The target is a YceI family protein from Opitutaceae: MLAASEWVPLVVDRSESRIEVDVKATVGSFVGHLADYDLDVEVDPIEKRINSATLSFKFSDVETGEEKRDKHMHKWQETEKFPDVSFILRRLESTADGRYNASGQLAFHGQTQAIQFPVSVLQEGEEYLIEGEAVVDTQLFGLPIIRMFLALKVDPLVTVRMTVRGTVAEPK

The starting binder is a nanobody: QVQLQESGGGLVQAGGSLRLSCAVSGINISSFNNYWYRQAPGKQRELVAIIFYNGDTLYADSAKGRFTISRDNTKNTVYLQMDNLKPEDTAVYYCNAARNGSSYWGQGTQVTVSS

Computed backbone of the complex, before any changes:
């Protein structure tokens, strides 16, 4: 029977990690970069498995590199009313060696939805490289399709890409 | 010295309620994400609820609608209100405070729900 002290936190290397969102539109695409976030990952130090993962951030920390676009996104998302985005991993099911189907809950724009997405985990010694790609339908969170002019629109399905590199934390 | 101490567990009949407390010293709970986990004999530890440092909450499906996580920052204490308890809620309940590579666990409190 495993005790609570057998889970250890992963110390995330922010300089080697990134969370980005790819957005497509009728003419073109852009990338939002998550400038700041809190990510907590607990691993089993013996089995080298991810036992839990929690992500939280402010939507205002999603930056596209253009101030006017960022302001438009904040107005569209109603960031003053719903400033926070949170995700918690509920299940990580192996599909192949080092590959998983992650299931969890995403809270965004005042709505909570279950999401599933592929994740890969490469582990060597105390180092972990975790990569995931989630397609999120913004309409499921009560957000309208962004339209420009008569025929131009932003695809409500956005692709969130994450790369997380970290090492097992020393015991306290 | 960081310490998390659970209390409020015990034996309760199905349909009853319990309120678990996690008294924390050595850190400010408002700077951490605060979790409740549970573990039944022979099963894996599972998430019950989280209250993020910003105050947002999320619940496991088994807890949704029946359990409420909360905190009192002035008492440095995290709570889990458990209503409409079922025999399958029987487990040791653990609190955890974690953020950015720091993680602290309590020793657990037993909850037993009888028919």
């Amino acid at each position: 029977m495993l005790a609570a002290s057998e889970w250890v936190p992963l110390v995330v290397d922010r300089s080697e990690s990134r969370i980005e969102v790819d957005v497509k539109a009728t003419v073109g695409s852009f990338v939002g970069h998550l400038a700041d976030y809190d990510l907590d990952v607990e691993v089993d130090p013996i089995e080298k498995r991810i036992n839990s993962a929690t992500l939280s951030f402010k939507f205002s920390d999603v930056e596209t590199g253009e101030e006017k676009r960022d302001k438009h996104m904040h107005k569209w998302q109603e960031t003053e009313k719903f400033p926070d985005v949170s995700f918690i991993l509920r299940r990580l099911e192996s599909t192949a060696d080092g590959r998983y189907n992650a299931s969890g809950q995403l809270a965004f724009h005042g709505q909570t939805q279950a999401i599933q997405f592929p994740v890969s985990v490469l582990q060597e010694g105390e180092e972990y490289l975790i990569e995931g790609e989630a397609v999120v339908d913004t309409q499921l969170f009560g957000l309208p399709i962004i339209r420009m002019f008569l025929a131009l629109k932003v695809d409500p399905l956005v692709t969130v890409r994450m790369t997380v590199r970290g090492t097992v934390a020393e015991p306290k | 010295q960081v310490q998390l101490q659970e209390s409020g567990g015990g034996l309760v009949q199905a349909g009853g309620s319990l309120r678990l407390s996690c008294a924390v010293s050595g850190i400010n709970i408002s700077s951490f994400n605060n979790y409740w986990y549970r573990q039944a004999p022979g099963k894996q530890r599972e998430l019950v609820a989280i209250i993020f440092y910003n105050g947002d909450t999320l619940y496991a499906d088994s807890a949704k609608g029946r359990f409420t996580i909360s905190r009192d920052n002035t008492k440095n204490t995290v709570y889990l209100q458990m209503d409409n308890l079922k025999p399958e809620d029987t487990a040791v309940y653990y609190c955890n405070a974690a953020r950015n590579g720091s993680s602290y666990w309590g020793q657990g409190t037993q909850v037993t729900v009888s028919s």

The site is a face of beta strands carrying the target's acidic Asp38, Asp40, Glu42 and Asp84, along with Thr54, Ser56, Ser86, Ile88 and Arg90. Trp7 and Pro9 lie in a neighbouring loop.

All structures and binding outcomes here are computed, not measured. Each candidate is built on the best design so far, called the reference, and compared with it. Nanobody numbering is simply sequential.

Q: In CDR3, Ala98 grazes target Asp40 and Glu42, while Ser103 rests on Pro9 and hydrogen-bonds to Glu42. Is A98G/S103L predicted to bind worse than the starting design?

A: Yes, far worse, with no reliable pose. Leucine cannot make serine's hydrogen bond and glycine may loosen the loop, so either could contribute.

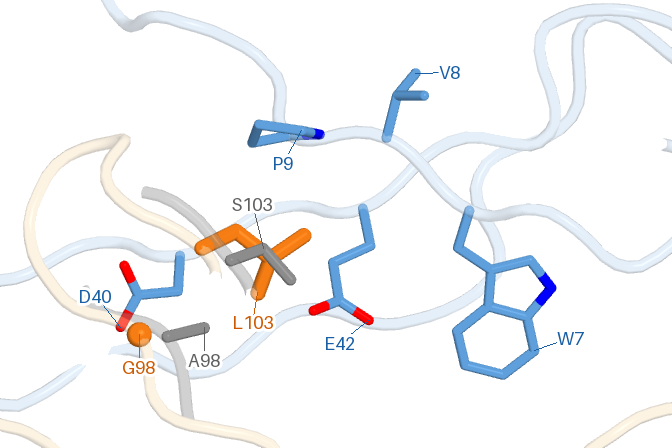
A98G/S103L near target Pro9, Asp40 and Glu42, with old side chains gray, new ones orange and target residues blue. Dashes in these pictures mark polar contacts in a single prediction; only those that persist from model to model count as bonds in the text.

Q: Ser31 in CDR1 has no lasting target contact, and Asn54 in CDR2 hydrogen-bonds to target Asp84. What is the predicted consequence of S31N/N54I?

A: Enhanced binding, and this becomes the reference. Ile54 packs against Asp84, although some contacts elsewhere fade, including binder Tyr53's hydrogen bond to target Asp38. Asn31 stays unengaged, so the new packing is the likelier cause, but neither change is tried alone.

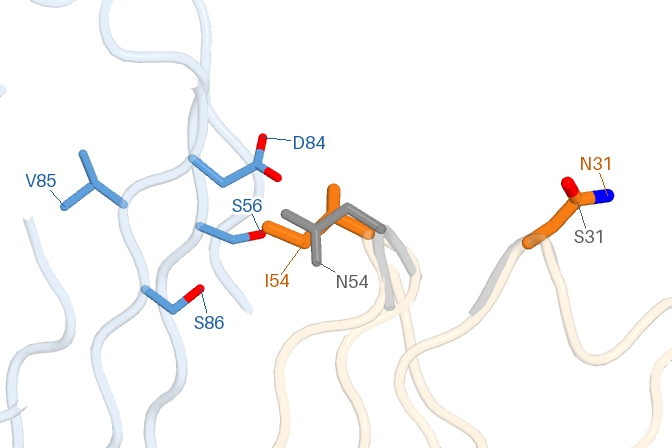
S31N/N54I with target Ser56, Asp84 and Ser86.

Q: Asn33 in CDR1 hydrogen-bonds to target Asp40, and Tyr53 in CDR2 lies against Asp38. Would N33T/Y53K be expected to lose grip?

A: Yes, its predicted grip loosens. Thr33 hardly reaches Asp40. Lys53 forms a salt bridge with Asp38, but the binder's Arg99 loses its own, so the new charge may merely displace an existing partner.

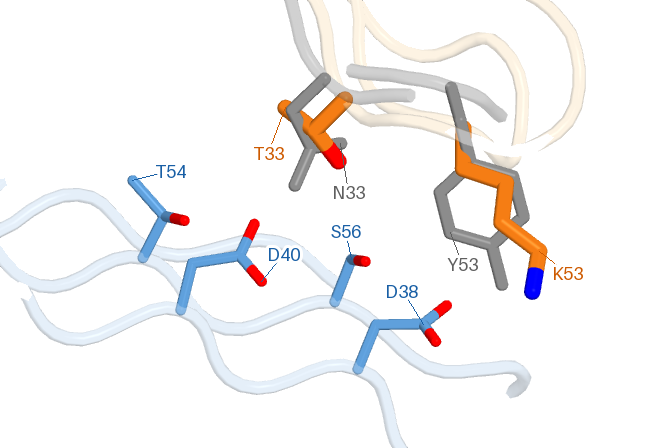
N33T/Y53K beside target Asp38 and Asp40.

Q: The binder's Asp56, in CDR2, packs and hydrogen-bonds with target Ser86, close to the like charge of Asp84. Does D56S compromise predicted binding?

A: It doesn't; it strengthens it, and joins the reference. The serine only brushes Asp84 and Ser86, while binder Tyr35 gains a hydrogen bond to target Asp40. Relief of charge repulsion probably outweighs the lost contacts.

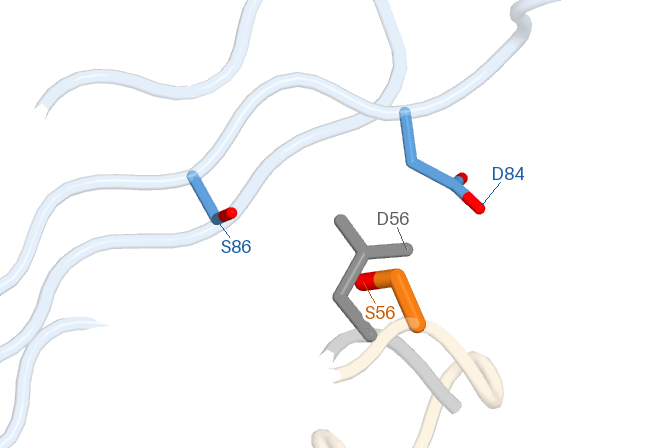
D56S beside target Asp84 and Ser86.

Q: In CDR3, Arg99 packs against target Asp38 and forms a salt bridge with it, while Ser103 meets Pro9 and Glu42. Should R99M/S103D go into affinity maturation?

A: No; it is predicted to undermine binding severely, leaving no dependable pose. Removing a positive charge and adding a negative one probably both clash with the needs of this acidic surface.

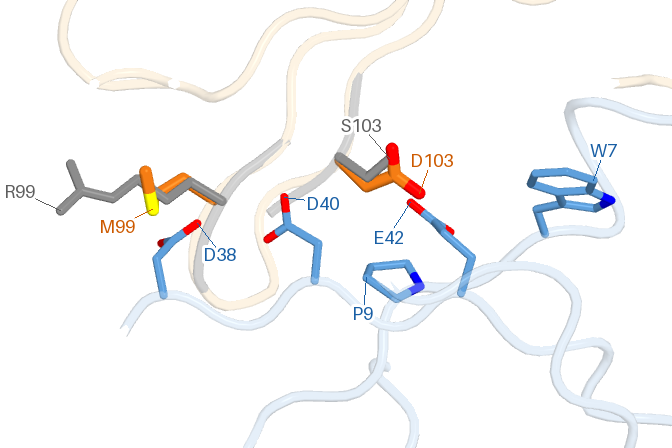
R99M/S103D overlaid on the reference pose, near target Asp38 and Glu42.

Q: Tyr35 in CDR1 packs on target Thr54 and hydrogen-bonds to both it and Asp40. Is Y35F predicted to bind worse than the reference?

A: Yes, worse. The ring still sits on Thr54, but the hydrogen bonds are gone. Since only a hydroxyl is removed, those bonds very likely matter.

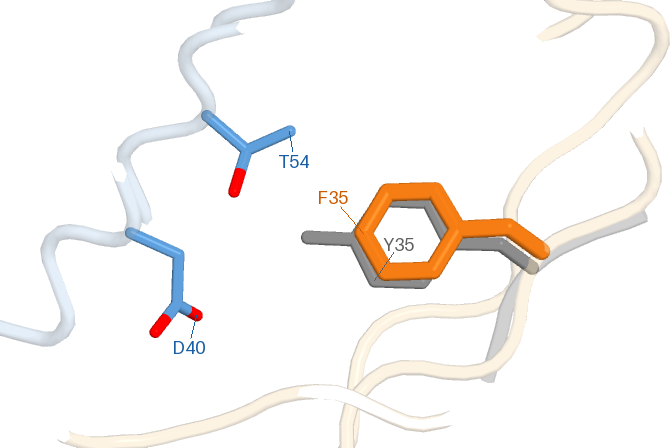
Y35F beside target Asp40 and Thr54.

Q: The binder's Asn33 now hydrogen-bonds to target Asp38 and Asp40, and Ile54 leans on Asp84. What does N33R/I54L do to predicted binding?

A: It reduces it sharply, and no convincing pose emerges. Arginine's charge suits the aspartates, but it may be too long for asparagine's place. Leucine's different branching could also contribute.

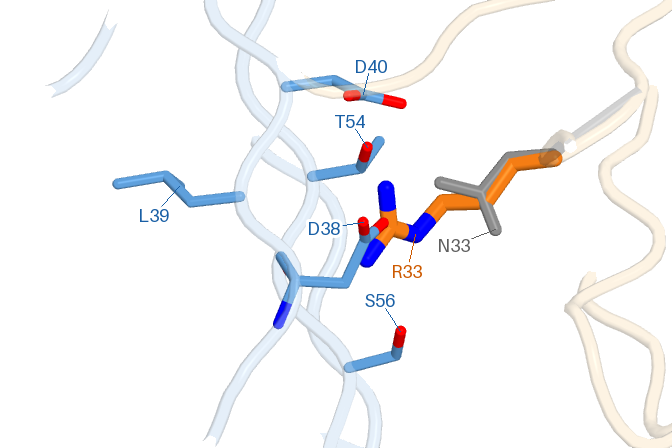
N33R overlaid on the reference pose, near target Asp38 and Asp40.

Q: In CDR3, Gly101 skims target Pro9, Leu10 and Val11, and Ser103 contacts Pro9 and Glu42. Would G101T/S103E be expected to lose grip?

A: Yes, the predicted grip loosens greatly, with no trustworthy pose. Glutamate could repel Glu42, and threonine may not tolerate the backbone shape that glycine allows.

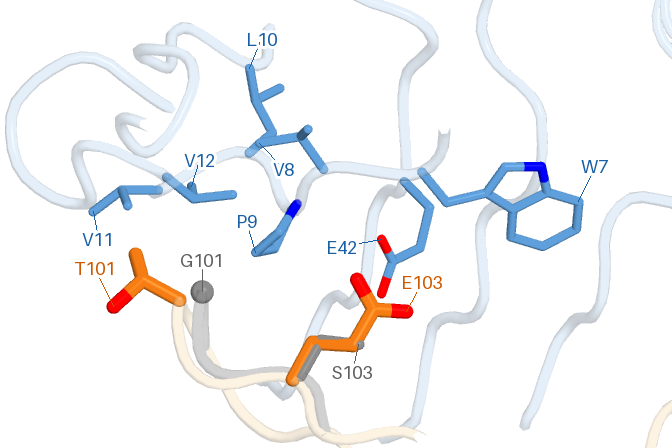
G101T/S103E overlaid on the reference pose, near target Pro9, Val11 and Glu42.

Q: Phe52 in CDR2 covers target Ser56 and Ser86, and Ala98 lightly touches Asp40 and Glu42. Does F52D/A98G compromise predicted binding?

A: Yes, it does. Asp52 hydrogen-bonds to Ser86, but the ring's packing disappears, and Gly98 only grazes Asp40. Binder Asn33 also loses its bond to target Asp38. A small acid is probably a poor substitute for a broad ring, though the glycine may share the blame.

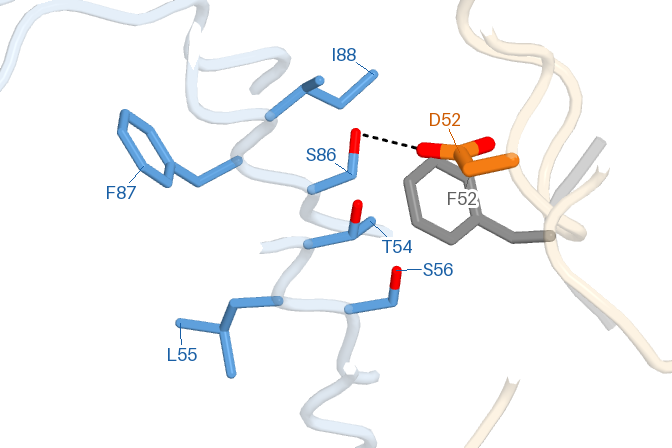
F52D with target Ser56, Ser86 and Ile88.

Q: Binder Asn33 bonds to target Asp38 and Asp40, and Asn100 in CDR3 bonds to Asp40 through its backbone. Should N33R/N100H go into affinity maturation?

A: No; predicted binding falls steeply and the pose is uncertain. Both candidates carrying Arg33 fare this way, which suggests crowding there, although each has a second change.

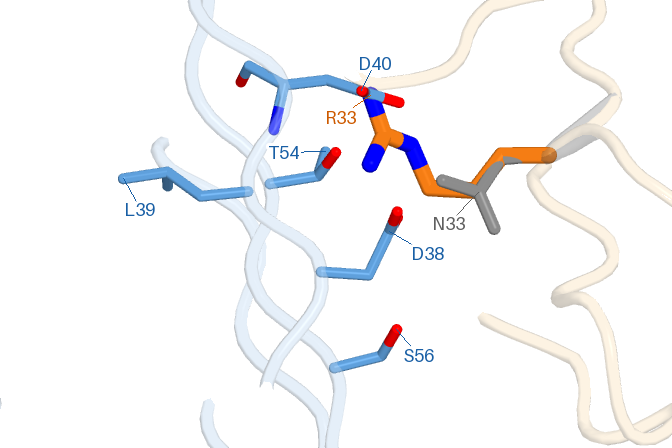
N33R overlaid on the reference pose, with target Asp38, Leu39 and Asp40.

Q: Binder Ser103 sits on target Pro9 and hydrogen-bonds to Glu42. Is S103K alone predicted to bind worse than the reference?

A: Yes, far worse, without a settled pose. A salt bridge to Glu42 looks attractive on paper, but the long lysine may not fit where serine does. Opposite charge is evidently not enough.

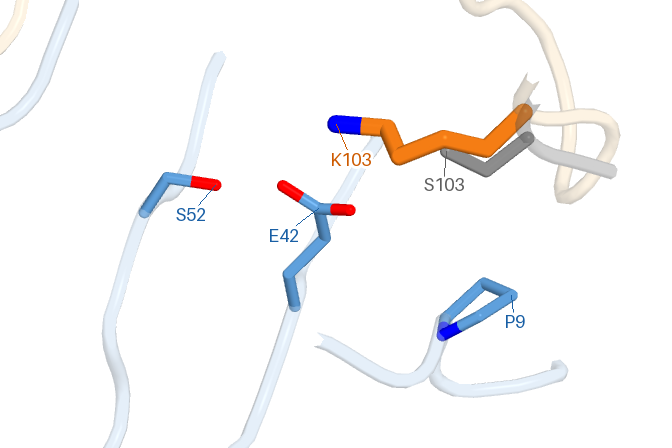
S103K near target Pro9, Glu42 and Ser52.

Q: Binder Tyr35 engages target Asp40 and Thr54, while Ser103 engages Pro9 and Glu42. What is the predicted consequence of Y35T/S103Y?

A: Reduced binding. Thr35 makes no lasting contact, probably because it is too short. Tyr103 packs on Pro9 but loses the Glu42 bond. A pose survives with this large ring, so size alone cannot explain the results at position 103.

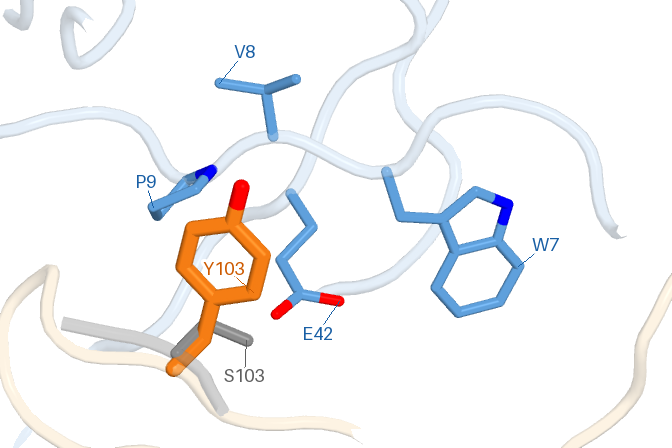
S103Y near target Trp7, Pro9 and Glu42.

Q: Asn28 in CDR1 has no regular target contact, and Leu58 in CDR2 packs on target Ser86, Ile88 and Ala107. Would N28I/L58D be expected to lose grip?

A: No, its predicted grip stays about the same, and the reference stands. Ile28 remains unengaged, and Asp58 keeps only the Ile88 contact. A new backbone hydrogen bond from binder Tyr59 to target Arg90 may offset the lost packing.

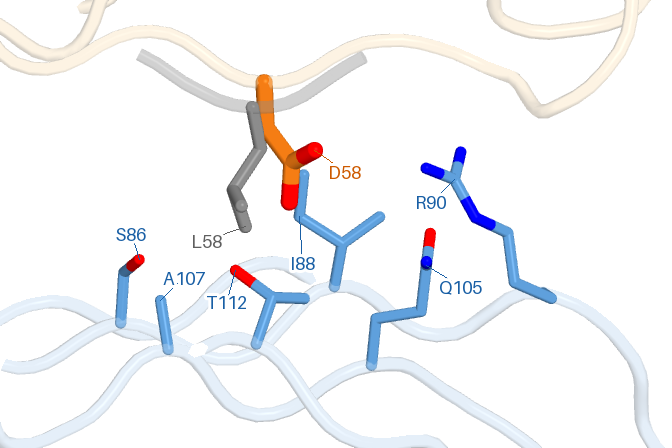
L58D with target Ser86, Ile88 and Arg90.

Q: In CDR2, Tyr53 rests against target Asp38, and Leu58 against Ser86, Ile88 and Ala107. Does Y53R/L58Y compromise predicted binding?

A: It doesn't; it strengthens it, giving a new reference. Arg53 forms a salt bridge with Asp38, and binder Arg99 keeps its own, unlike in the Lys53 candidate. Tyr58 packs on Ile88 and hydrogen-bonds to Arg90, while binder Ile54 extends onto target Ser56 and Phe57. Either change, or both, could account for the gain.

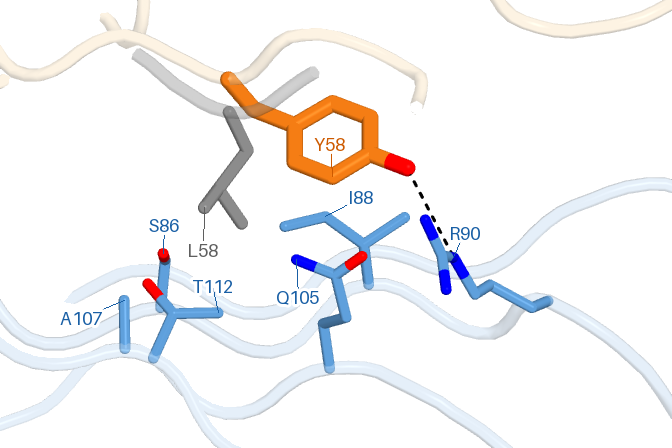
L58Y with target Ile88, Arg90 and Gln105.

Q: Binder Ile54 packs on target Ser56, Phe57, Lys58 and Asp84, and Ser103 meets Pro9 and Glu42. Should I54F/S103G go into affinity maturation?

A: It is optional; predicted binding is about unchanged, so the reference stays. Phe54 keeps those contacts except Ser56. Gly103 gives up the Glu42 bond and scarcely touches Pro9. That bond may be dispensable when the residue is tiny, or new packing elsewhere may compensate.

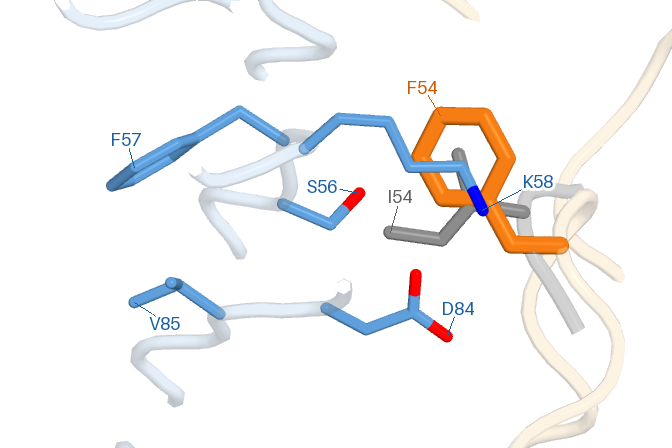
I54F with target Phe57, Lys58 and Asp84.

The best design carries S31N/Y53R/N54I/D56S/L58Y. It is predicted to bind far better than the starting nanobody, with a confidently modelled interface.

Its sequence is: QVQLQESGGGLVQAGGSLRLSCAVSGINISNFNNYWYRQAPGKQRELVAIIFRIGSTYYADSAKGRFTISRDNTKNTVYLQMDNLKPEDTAVYYCNAARNGSSYWGQGTQVTVSS

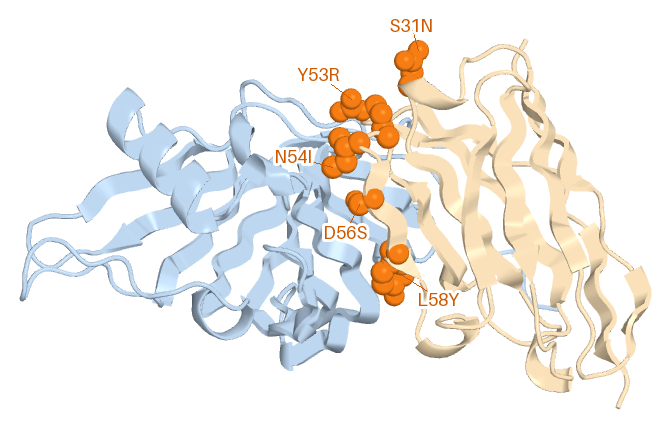
The final complex, target pale blue and binder pale orange, with side chains that differ from the start as orange spheres.

So what does this target want? Around its Asp38 and Asp40, the predictions favor well-placed hydrogen-bond donors and positive charges: the binder's Asn33, Tyr35 with its hydroxyl, Arg53 and Arg99, supported by backbone bonds from CDR3.

Along CDR2, they favor an aromatic ring at 52, a hydrophobic side chain at 54, and neutral serine at 56, which hydrogen-bonds to target Asp84 in the final model. Tyrosine at 58 suits target Ile88 and Arg90. Near target Pro9 and Glu42, binder position 103 fares best when small, and framework residues Tyr37, Arg45 and Trp105 pack around target Trp7.

The predictions argue against an acid at binder position 56, removing the hydroxyl at 35, and lysine at 103. Arginine at 33 and acids or bulk at 103 also look unfavorable, though they appear only in paired changes. Even on this acidic face, a positive charge seems to help only where its side chain fits.